# Mutating a minibinder against a DUF721 domain-containing protein

The target is a DUF721 domain-containing protein.

Target sequence: MTSALDGVLARVEPKTPLARLQRVWPGVVGPVLTPHATPTAMSGDGVVTVTCDAAVWAQEMDLLAYELIDRLNAELGPGTVRELRCRATDSAAWARQRRPRRKTERK

Starting binder: SEREIKRFLRPFVDALEQGRSHRVIRYFRKDAARAVIRAGVRSEEEQERIFREVARERGASPELFERAFRLFLIMYEWELAAAAAAGDDDDQ

Here is the predicted structure of the unmutated complex.
């Protein structure tokens, strides 16, 4: 079994914010979420892109975002993660509908 | 008891169906997970059976049941891990 990737990660200090996030992610989000949701990008202002393997998991990440941000920041430091943007494979593109107007528009 | 577990599952299912705030849903979800842990029901199969009975009683759609049970399992695992960590604090 090639666990060379595991060995490399154990020996390399996570230098980027994304790498630090990826290291703590499995322990923070737990065994139900980890196989289905992966942090794949992180902006300098704390916006994390989470890629999910199905639309149902992107939906659950959206509901859980507040809880997950709290749990992640407990490990990474306050204010580190500010937003989770969750998308699934093909169908995730349609989870973000165009935004409706909300000022004074009547129905 | 199973009856006691159902007492905590019903508000969670209702809150999810009603689209209550994420904070309210989290509150009931946590209570449900803790009730199952206190009752000692550790079999996912038995947990699912009990959840299915509650969902049926409440008229929940199959999609709502699948969502509620998935969310419950996530919290259940978090609560189990927290309980284990609390019992073993001498890490490093």
């Amino acid at each position: 079994m090639t666990s060379a990737l595991d060995g490399v990660l154990a020996r390399v200090e996570p230098k980027t914010p994304l790498a630090r996030l990826q290291r703590v992610w499995p322990g923070v989000v737990g065994p139900v979420l980890t196989p289905h949701a992966t942090p794949t990008a992180m902006s300098g202002d704390g916006v994390v892109t989470v890629t999910c393997d199905a639309a149902v998991w992107a939906q659950e990440m959206d509901l859980l975002a507040y809880e997950l941000i709290d749990r992640l920041n407990a490990e990474l430091g306050p204010g580190t993660v500010r937003e989770l943007r969750c998308r699934a494979t093909d169908s995730a593109a349609w989870a973000r509908q165009r935004r409706p107007r909300r000022k004074t528009e009547r129905k | 008891s199973e009856r006691e577990i159902k007492r905590f599952l019903r508000p969670f299912v209702d809150a999810l169906e009603q689209g209550r705030s994420h904070r309210v849903i989290r509150y009931f979800r946590k209570d449900a997970a803790r009730a199952v842990i206190r009752a000692g029901v550790r079999s996912e199969e038995e947990q699912e059976r009990i959840f299915r009975e509650v969902a049926r009683e409440r008229g929940a759609s199959p999609e709502l049941f699948e969502r509620a049970f998935r969310l419950f399992l996530i919290m259940y695992e978090w609560e189990l891990a927290a309980a284990a960590a609390a019992g073993d604090d001498d890490d490093q």

Every structure and binding outcome here is computed, and none is measured.

## 1. Leu73Ile/Ile74Val/Trp78Val

In the starting binder, our first reference, Leu73 grazes target Val32, and Ile74 sits against target Val32, Leu33 and Leu64. Trp78 hydrogen-bonds to the target's Val29 backbone and lies among Val29, Glu67, Leu68 and Arg71.

The combination probably impairs binding severely, so the reference stays. No reliable pose emerges, plausibly because two valines underfill this hydrophobic patch.

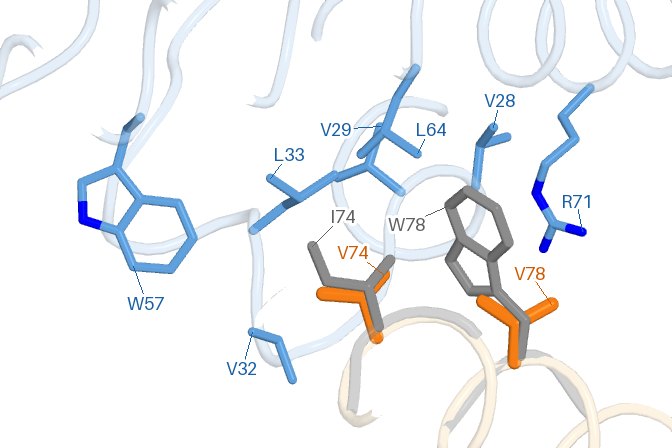
Trp78Val and Ile74Val overlaid on the reference pose, with old side chains gray, new ones orange, and target residues including Val29, Val32 and Leu64 blue. Dashes in these pictures mark polar contacts in a single prediction; the description keeps to bonds found in a majority of the models.

## 2. Arg67Phe/Arg70Gln/Leu73Phe

On binder helix 4, Arg67 and Arg70 both form salt bridges to target Glu60. Arg70 also meets target Trp57, while Leu73 skims target Val32.

The model says this variant greatly weakens the interface, and it is dropped. The binder cannot be placed with confidence, perhaps because Glu60 loses both positive partners.

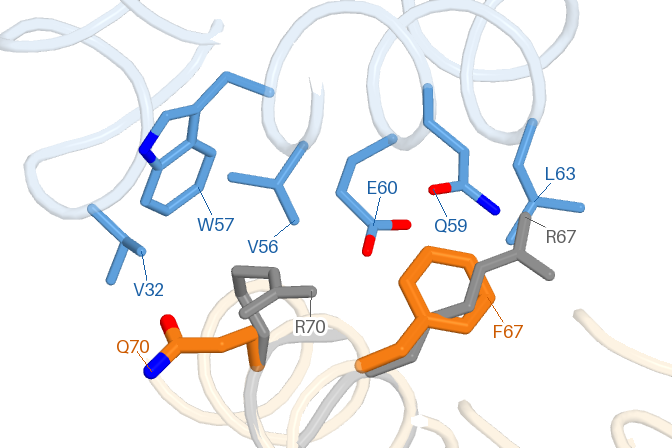
Arg67Phe and Arg70Gln overlaid on the reference pose near target Trp57 and Glu60.

## 3. Asp91Ala

Asp91, in the binder's C-terminal tail, has no lasting target contact.

Of the reference and this variant, the better predicted binder is the variant, which becomes the reference. Alanine makes no steady contact either, so the contacts don't explain the gain.

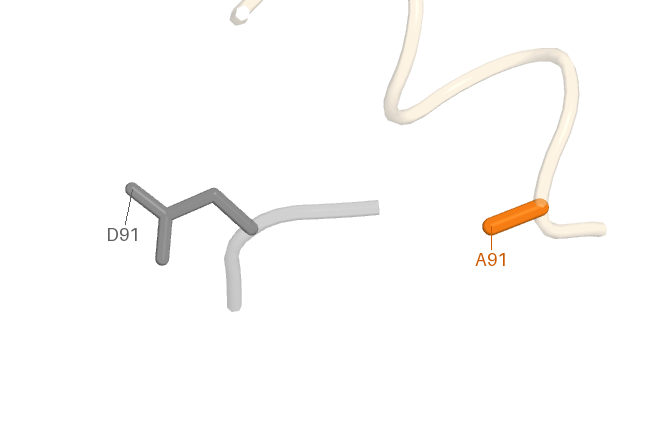
Asp91Ala, with the old binder overlaid on the new pose and no target residue nearby.

## 4. Leu64Glu

The binder's own Leu64, in helix 4, does not consistently touch the target.

When you put Leu64Glu into the binder, predicted affinity falls sharply, so leucine stays. The glutamate gains no stable contact, and binder Arg29 loses its salt bridge to target Glu67. One possibility is that the added charge disturbs the binder's internal packing.

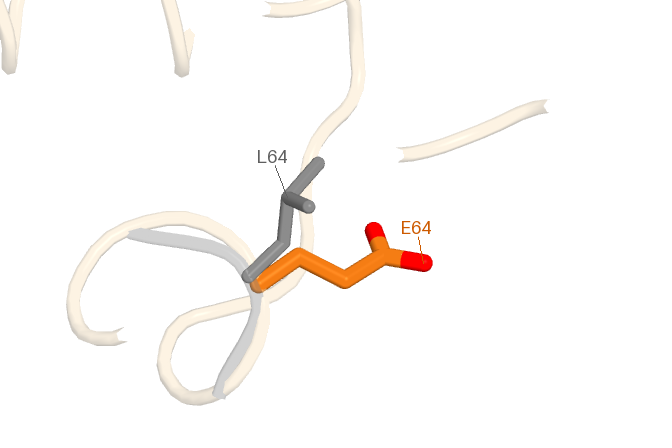
Binder Leu64Glu, with no target residue in range.

## 5. Ala60Ser/Glu77Asp/Ala91Asp

Binder Glu77, in helix 4, rests on target Pro31. Ala60 and Ala91 are loop residues without steady target contacts.

Compared with the reference, these mutations produce looser predicted binding and are discarded. Asp77 only brushes target Pro31 and Val32, and binder Trp78 loses its packing against target Val29. The shorter side chain may be responsible, but this variant also undoes the helpful Asp91Ala.

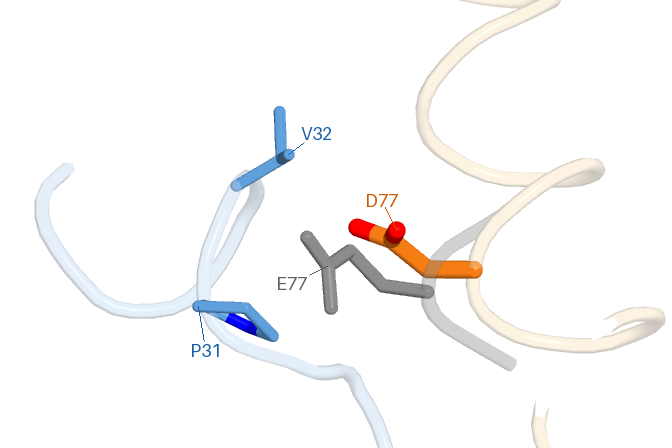
Glu77Asp beside target Pro31 and Val32.

## 6. Arg29Lys/Ile74Met/Trp78Asp

Binder Arg29, in helix 2, pairs with target Glu67, while Ile74 and Trp78 cover the patch around target Val29, Leu33 and Leu68.

This set probably damages binding badly, and the reference stands. There is no dependable pose. Aspartate in an oily site beside acidic Glu67 is a reasonable suspect, though its effect is not isolated.

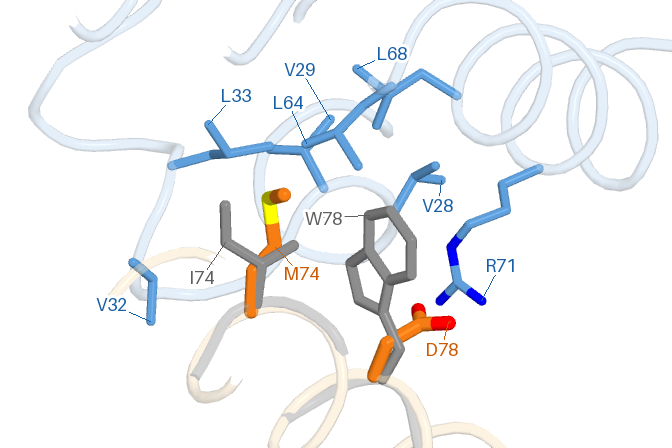
Trp78Asp and Ile74Met overlaid on the reference pose near target Val29, Leu33 and Leu68.

## 7. His22Tyr/Arg29Leu/Glu45Lys

On binder helix 2, His22 touches target Leu63 and Arg29 pairs with target Glu67. Glu45, in helix 3, has no regular target partner.

The model says the trio strengthens the interface, and it is carried forward. Tyr22 lies against target Tyr66, Leu29 grazes target Leu64, and binder Lys30 takes over the Glu67 salt bridge. Aromatic packing with the charge pairing preserved may help, but no single mutation can be credited.

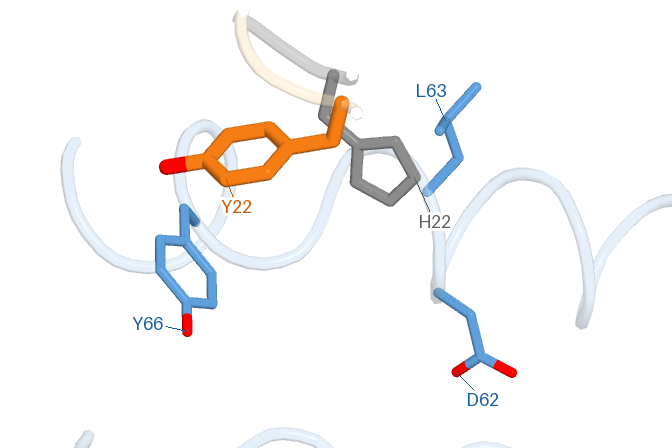
His22Tyr with target Asp62, Leu63 and Tyr66.

## 8. Leu29Tyr

Binder Leu29 makes only glancing contact with target Leu64.

Of the two designs, the reference is predicted to bind better, and it stays. Tyr29 finds no steady partner, binder Lys30 loses its salt bridge, and binder Tyr22 now touches target Leu64 and Glu67, hydrogen-bonding to the latter. The bulkier ring may fit poorly here, though the contacts give no clear cause.

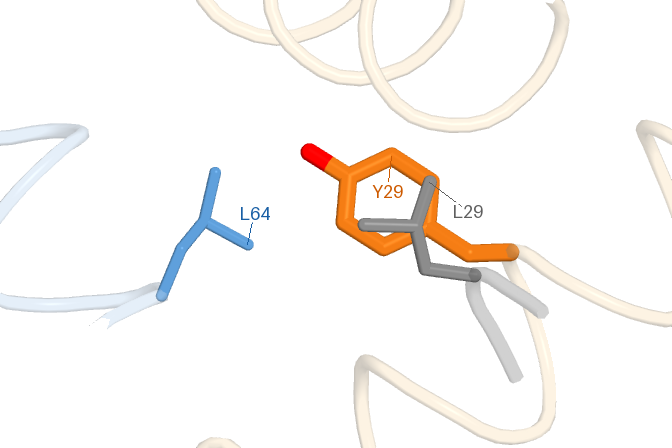
Leu29Tyr near target Leu64.

## 9. Val13Ile/Ser43Asp/Phe51Val

Binder Val13 (helix 1), Ser43 (a loop) and Phe51 (helix 3) all lack stable target contacts.

When you put these mutations in, predicted affinity rises, making this the new reference. The new residues stay off the interface, but binder Tyr22 gains contact with target Leu64 and a hydrogen bond to Glu67, while binder Lys30 loses its salt bridge. Variant 8 shows much the same exchange with the opposite outcome, so the benefit may instead come from within the binder's fold.

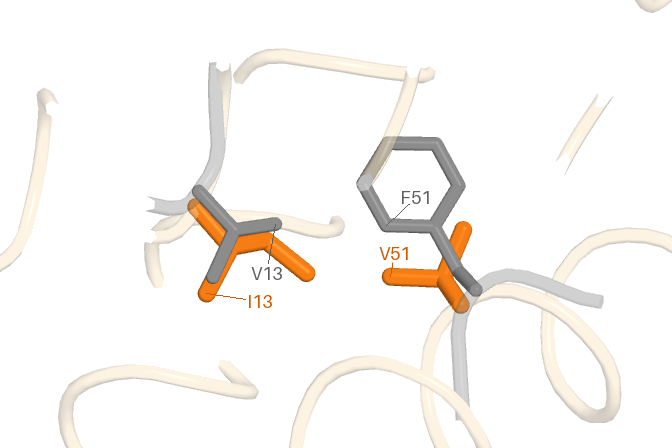
Val13Ile and Phe51Val, with no target residue close enough to show.

## 10. Arg26Lys/Glu77Leu/Trp78Glu

Binder Arg26 forms a salt bridge to target Glu67, Glu77 lies on target Pro31 and Val32, and Trp78 nestles among target Val29, Leu64, Glu67, Leu68 and Arg71.

Against the reference, this variant produces far looser predicted binding and is set aside. Its placement is uncertain. A likely contributor is glutamate at 78, which offers neither the indole's broad surface nor its hydrogen-bond donor.

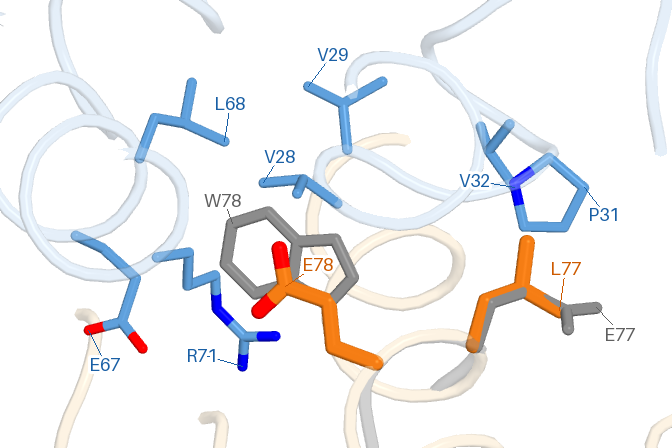
Trp78Glu and Glu77Leu overlaid on the reference pose near target Val29, Pro31 and Arg71.

## 11. Arg70Phe/Leu71His/Glu77Arg

Binder Arg70 touches target Val56 and Trp57 and pairs with Glu60. Binder Leu71 meets target Glu60 and Leu63, and Glu77 covers target Pro31 and Val32.

These mutations probably impair binding greatly and are not kept. In a shifted pose, Phe70 contacts target Leu33, Trp57 and Glu60, His71 hydrogen-bonds to Glu60, and Arg77 hardly reaches Pro31. Apparently this cannot repay losses that include a salt bridge and binder Trp78's packing against target Val29.

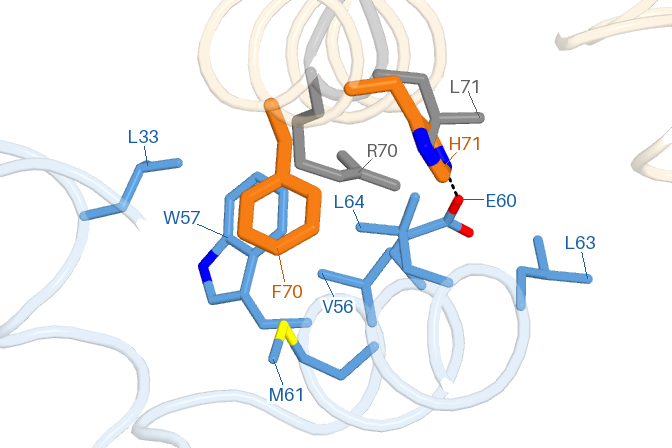
Arg70Phe and Leu71His among target Leu33, Trp57, Glu60 and Leu63.

## 12. Glu44Gln/Leu73Tyr/Ile74Arg

Binder Glu44 skims target Arg106 and Lys107, Leu73 rests on target Val32, and Ile74 fits against target Val32, Leu33 and Leu64.

The model says this variant weakens the interface drastically, so the reference remains. No trustworthy pose results. Pushing a charged arginine into that hydrophobic cluster is plausibly the main cost.

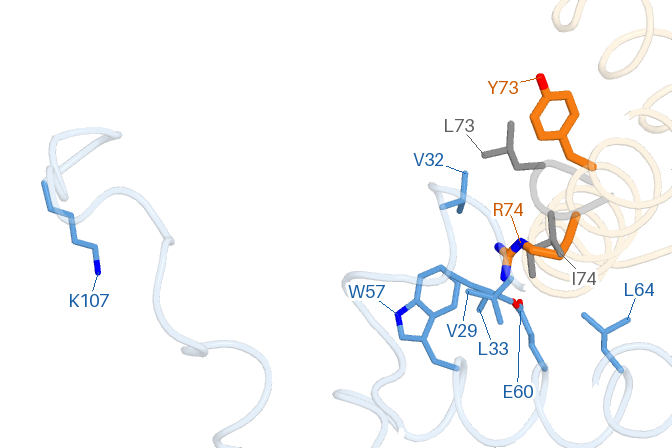
Ile74Arg and Leu73Tyr near target Val32, Leu33 and Leu64.

## 13. Lys45Glu

This reverts binder Lys45, which has no persistent target contact.

Between reference and variant, neither is predicted to bind clearly better, so Lys45 stays. Glutamate also stays off the interface, suggesting that variant 7 owes its gain to position 22, position 29 or both.

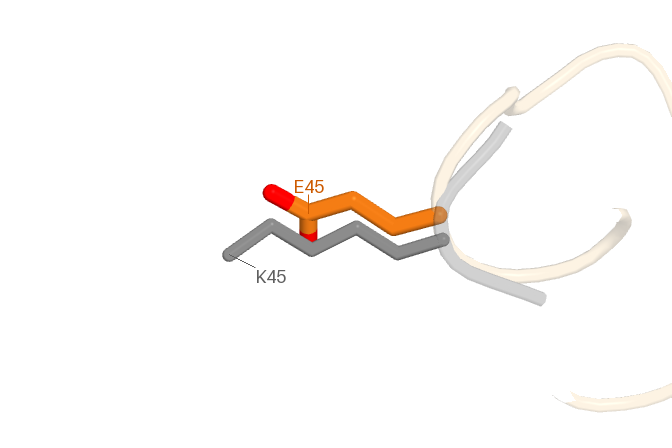
Lys45Glu, with no target residue nearby.

## 14. Ile74Trp

Binder Ile74 occupies the space by target Val32, Leu33 and Leu64.

When you put tryptophan there, predicted affinity falls steeply, and isoleucine is retained. This one mutation is enough to leave the pose unresolved. Hydrophobicity alone seems insufficient, and the indole is probably too large for the site.

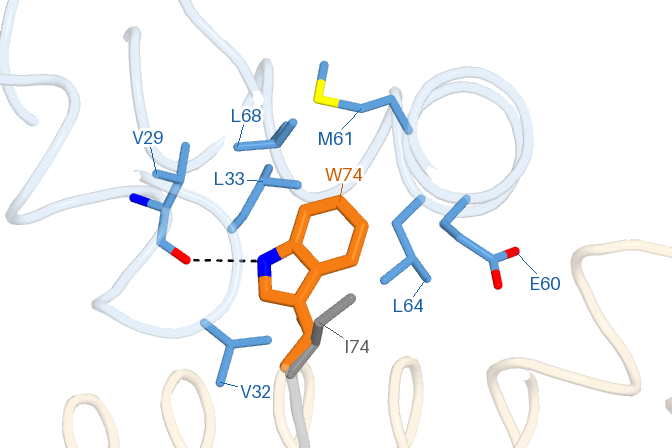
Ile74Trp among target Val32, Leu33 and Leu64.

## 15. Arg3Glu/Tyr22Lys/Lys45Glu

Binder Tyr22 lies on target Leu63 and Leu64 and hydrogen-bonds to Glu67. Binder Arg3 and Lys45 have no regular target partners.

Compared with the reference, these mutations produce roughly equivalent predicted binding and are not adopted. Lys22 keeps the Leu63 contact and pairs with target Asp62. Binder Arg26 trades its Glu67 salt bridge for a hydrogen bond to the Leu63 backbone, so gains and losses may cancel.

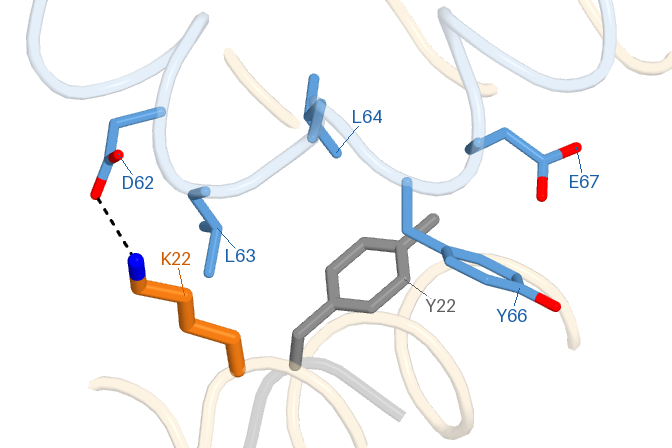
Tyr22Lys with target Asp62, Leu63 and Glu67.

## 16. Tyr22Arg/Leu71Asn/Glu77Leu

Binder Tyr22 contacts target Leu63, Leu64 and Glu67, Leu71 meets target Glu60 and Leu63, and Glu77 touches target Pro31 and Val32.

The combination probably impairs binding and is dropped. The binder shifts, with Arg22 engaging target Asp62, Leu63 and Tyr66. Asn71 hydrogen-bonds to Glu60 but loses leucine's packing, and Leu77 keeps only Pro31. The lost helix 4 packing may outweigh the added polar contacts.

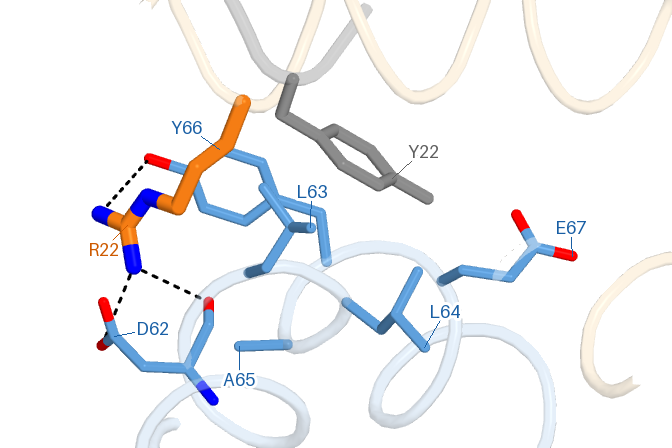
Tyr22Arg with target Asp62, Leu63 and Tyr66.

## 17. Glu77Asp

Binder Glu77, which spans target Pro31 and Val32, now changes alone.

The model says Glu77Asp weakens the interface, so glutamate stays. Asp77 touches only Pro31, and binder Trp78 loses its packing against target Val29, as in variant 5. Since the charge is unchanged, glutamate's extra reach or greater helix propensity likely matters.

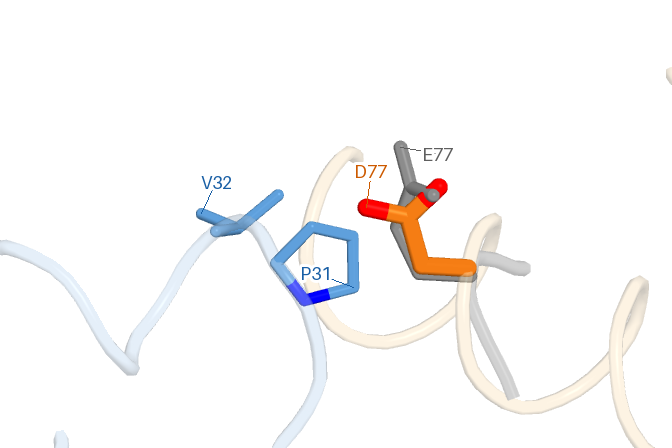
Glu77Asp next to target Pro31 and Val32.

## 18. Glu44Asp/Leu73Phe/Trp78Phe

Binder Glu44 brushes target Arg106 and Lys107, Leu73 meets target Val32, and Trp78 both packs against and hydrogen-bonds to target Val29.

Of the two, the reference is by far the better predicted binder and is kept. The pose moves, Asp44 makes no steady contact, and Phe73 still touches Val32. Phe78 retains much of tryptophan's packing but loses target Leu64 and cannot donate the hydrogen bond. That may be costly, though the other mutations could contribute.

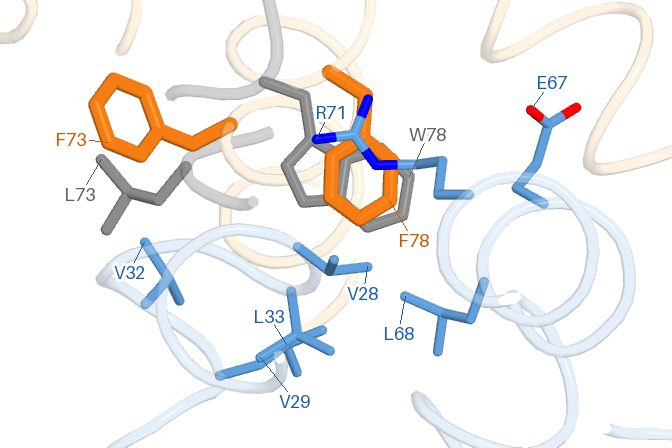
Trp78Phe and Leu73Phe near target Val29, Val32 and Leu68.

## 19. Tyr22Phe/Glu44Gln/Ile74Trp

Binder Tyr22 hydrogen-bonds to target Glu67, Glu44 grazes the target's C-terminus, and Ile74 sits against target Val32, Leu33 and Leu64.

When you put these mutations in, predicted affinity drops heavily, leaving the reference in place. No convincing pose appears. Ile74Trp does the same alone in variant 14, so it probably suffices here.

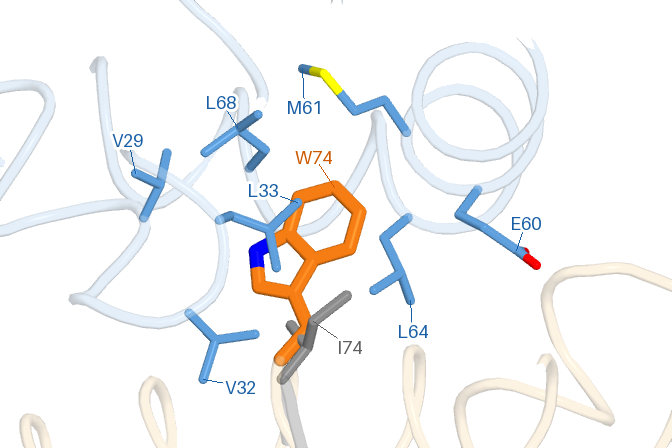
Ile74Trp beside target Val32, Leu33 and Leu64.

## The best design and what the target wants

Variant 9 is the overall best, with a confidently modelled interface and far better predicted binding than the start. It carries Val13Ile/His22Tyr/Arg29Leu/Ser43Asp/Glu45Lys/Phe51Val/Asp91Ala.

Final binder: SEREIKRFLRPFIDALEQGRSYRVIRYFLKDAARAVIRAGVRDEKEQERIVREVARERGASPELFERAFRLFLIMYEWELAAAAAAGDDDAQ

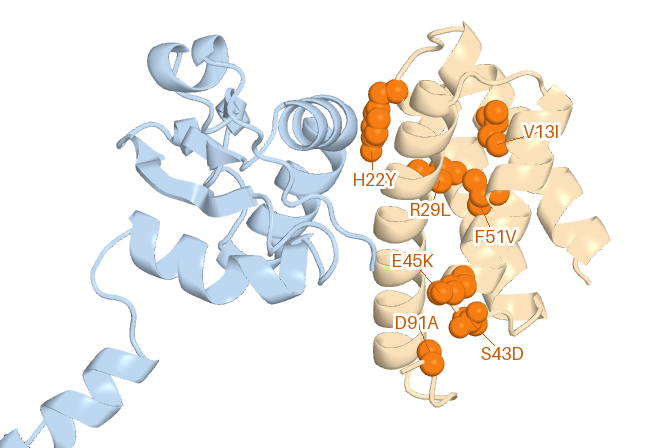
The final complex, with the target pale blue, the binder pale orange and side chains that differ from the start as orange spheres.

The predictions favor keeping the contact face of binder helix 4 intact. Position 74 suits a medium-sized hydrophobic residue, isoleucine, against target Val32, Leu33 and Leu64. Position 77 prefers glutamate to the shorter aspartate over target Pro31 and Val32. Single mutations support both preferences.

Combined mutations suggest the rest. Binder Trp78 supplies a broad ring and a hydrogen bond to the target's Val29 backbone, Leu71 and Leu73 add aliphatic packing, and Arg67 and Arg70 complement target Glu60. Binder helix 2 looks more adaptable: Tyr22 and Arg26 engage target Glu67, but a variant with Lys22 reaching target Asp62 does about as well.

The predictions disfavor great bulk or charge at binder position 74, small or acidic residues or phenylalanine at 78, tyrosine at 29, and removing the arginines facing target Glu60. Changes away from the interface can help, but even there, avoid replacing the binder's Leu64 with glutamate.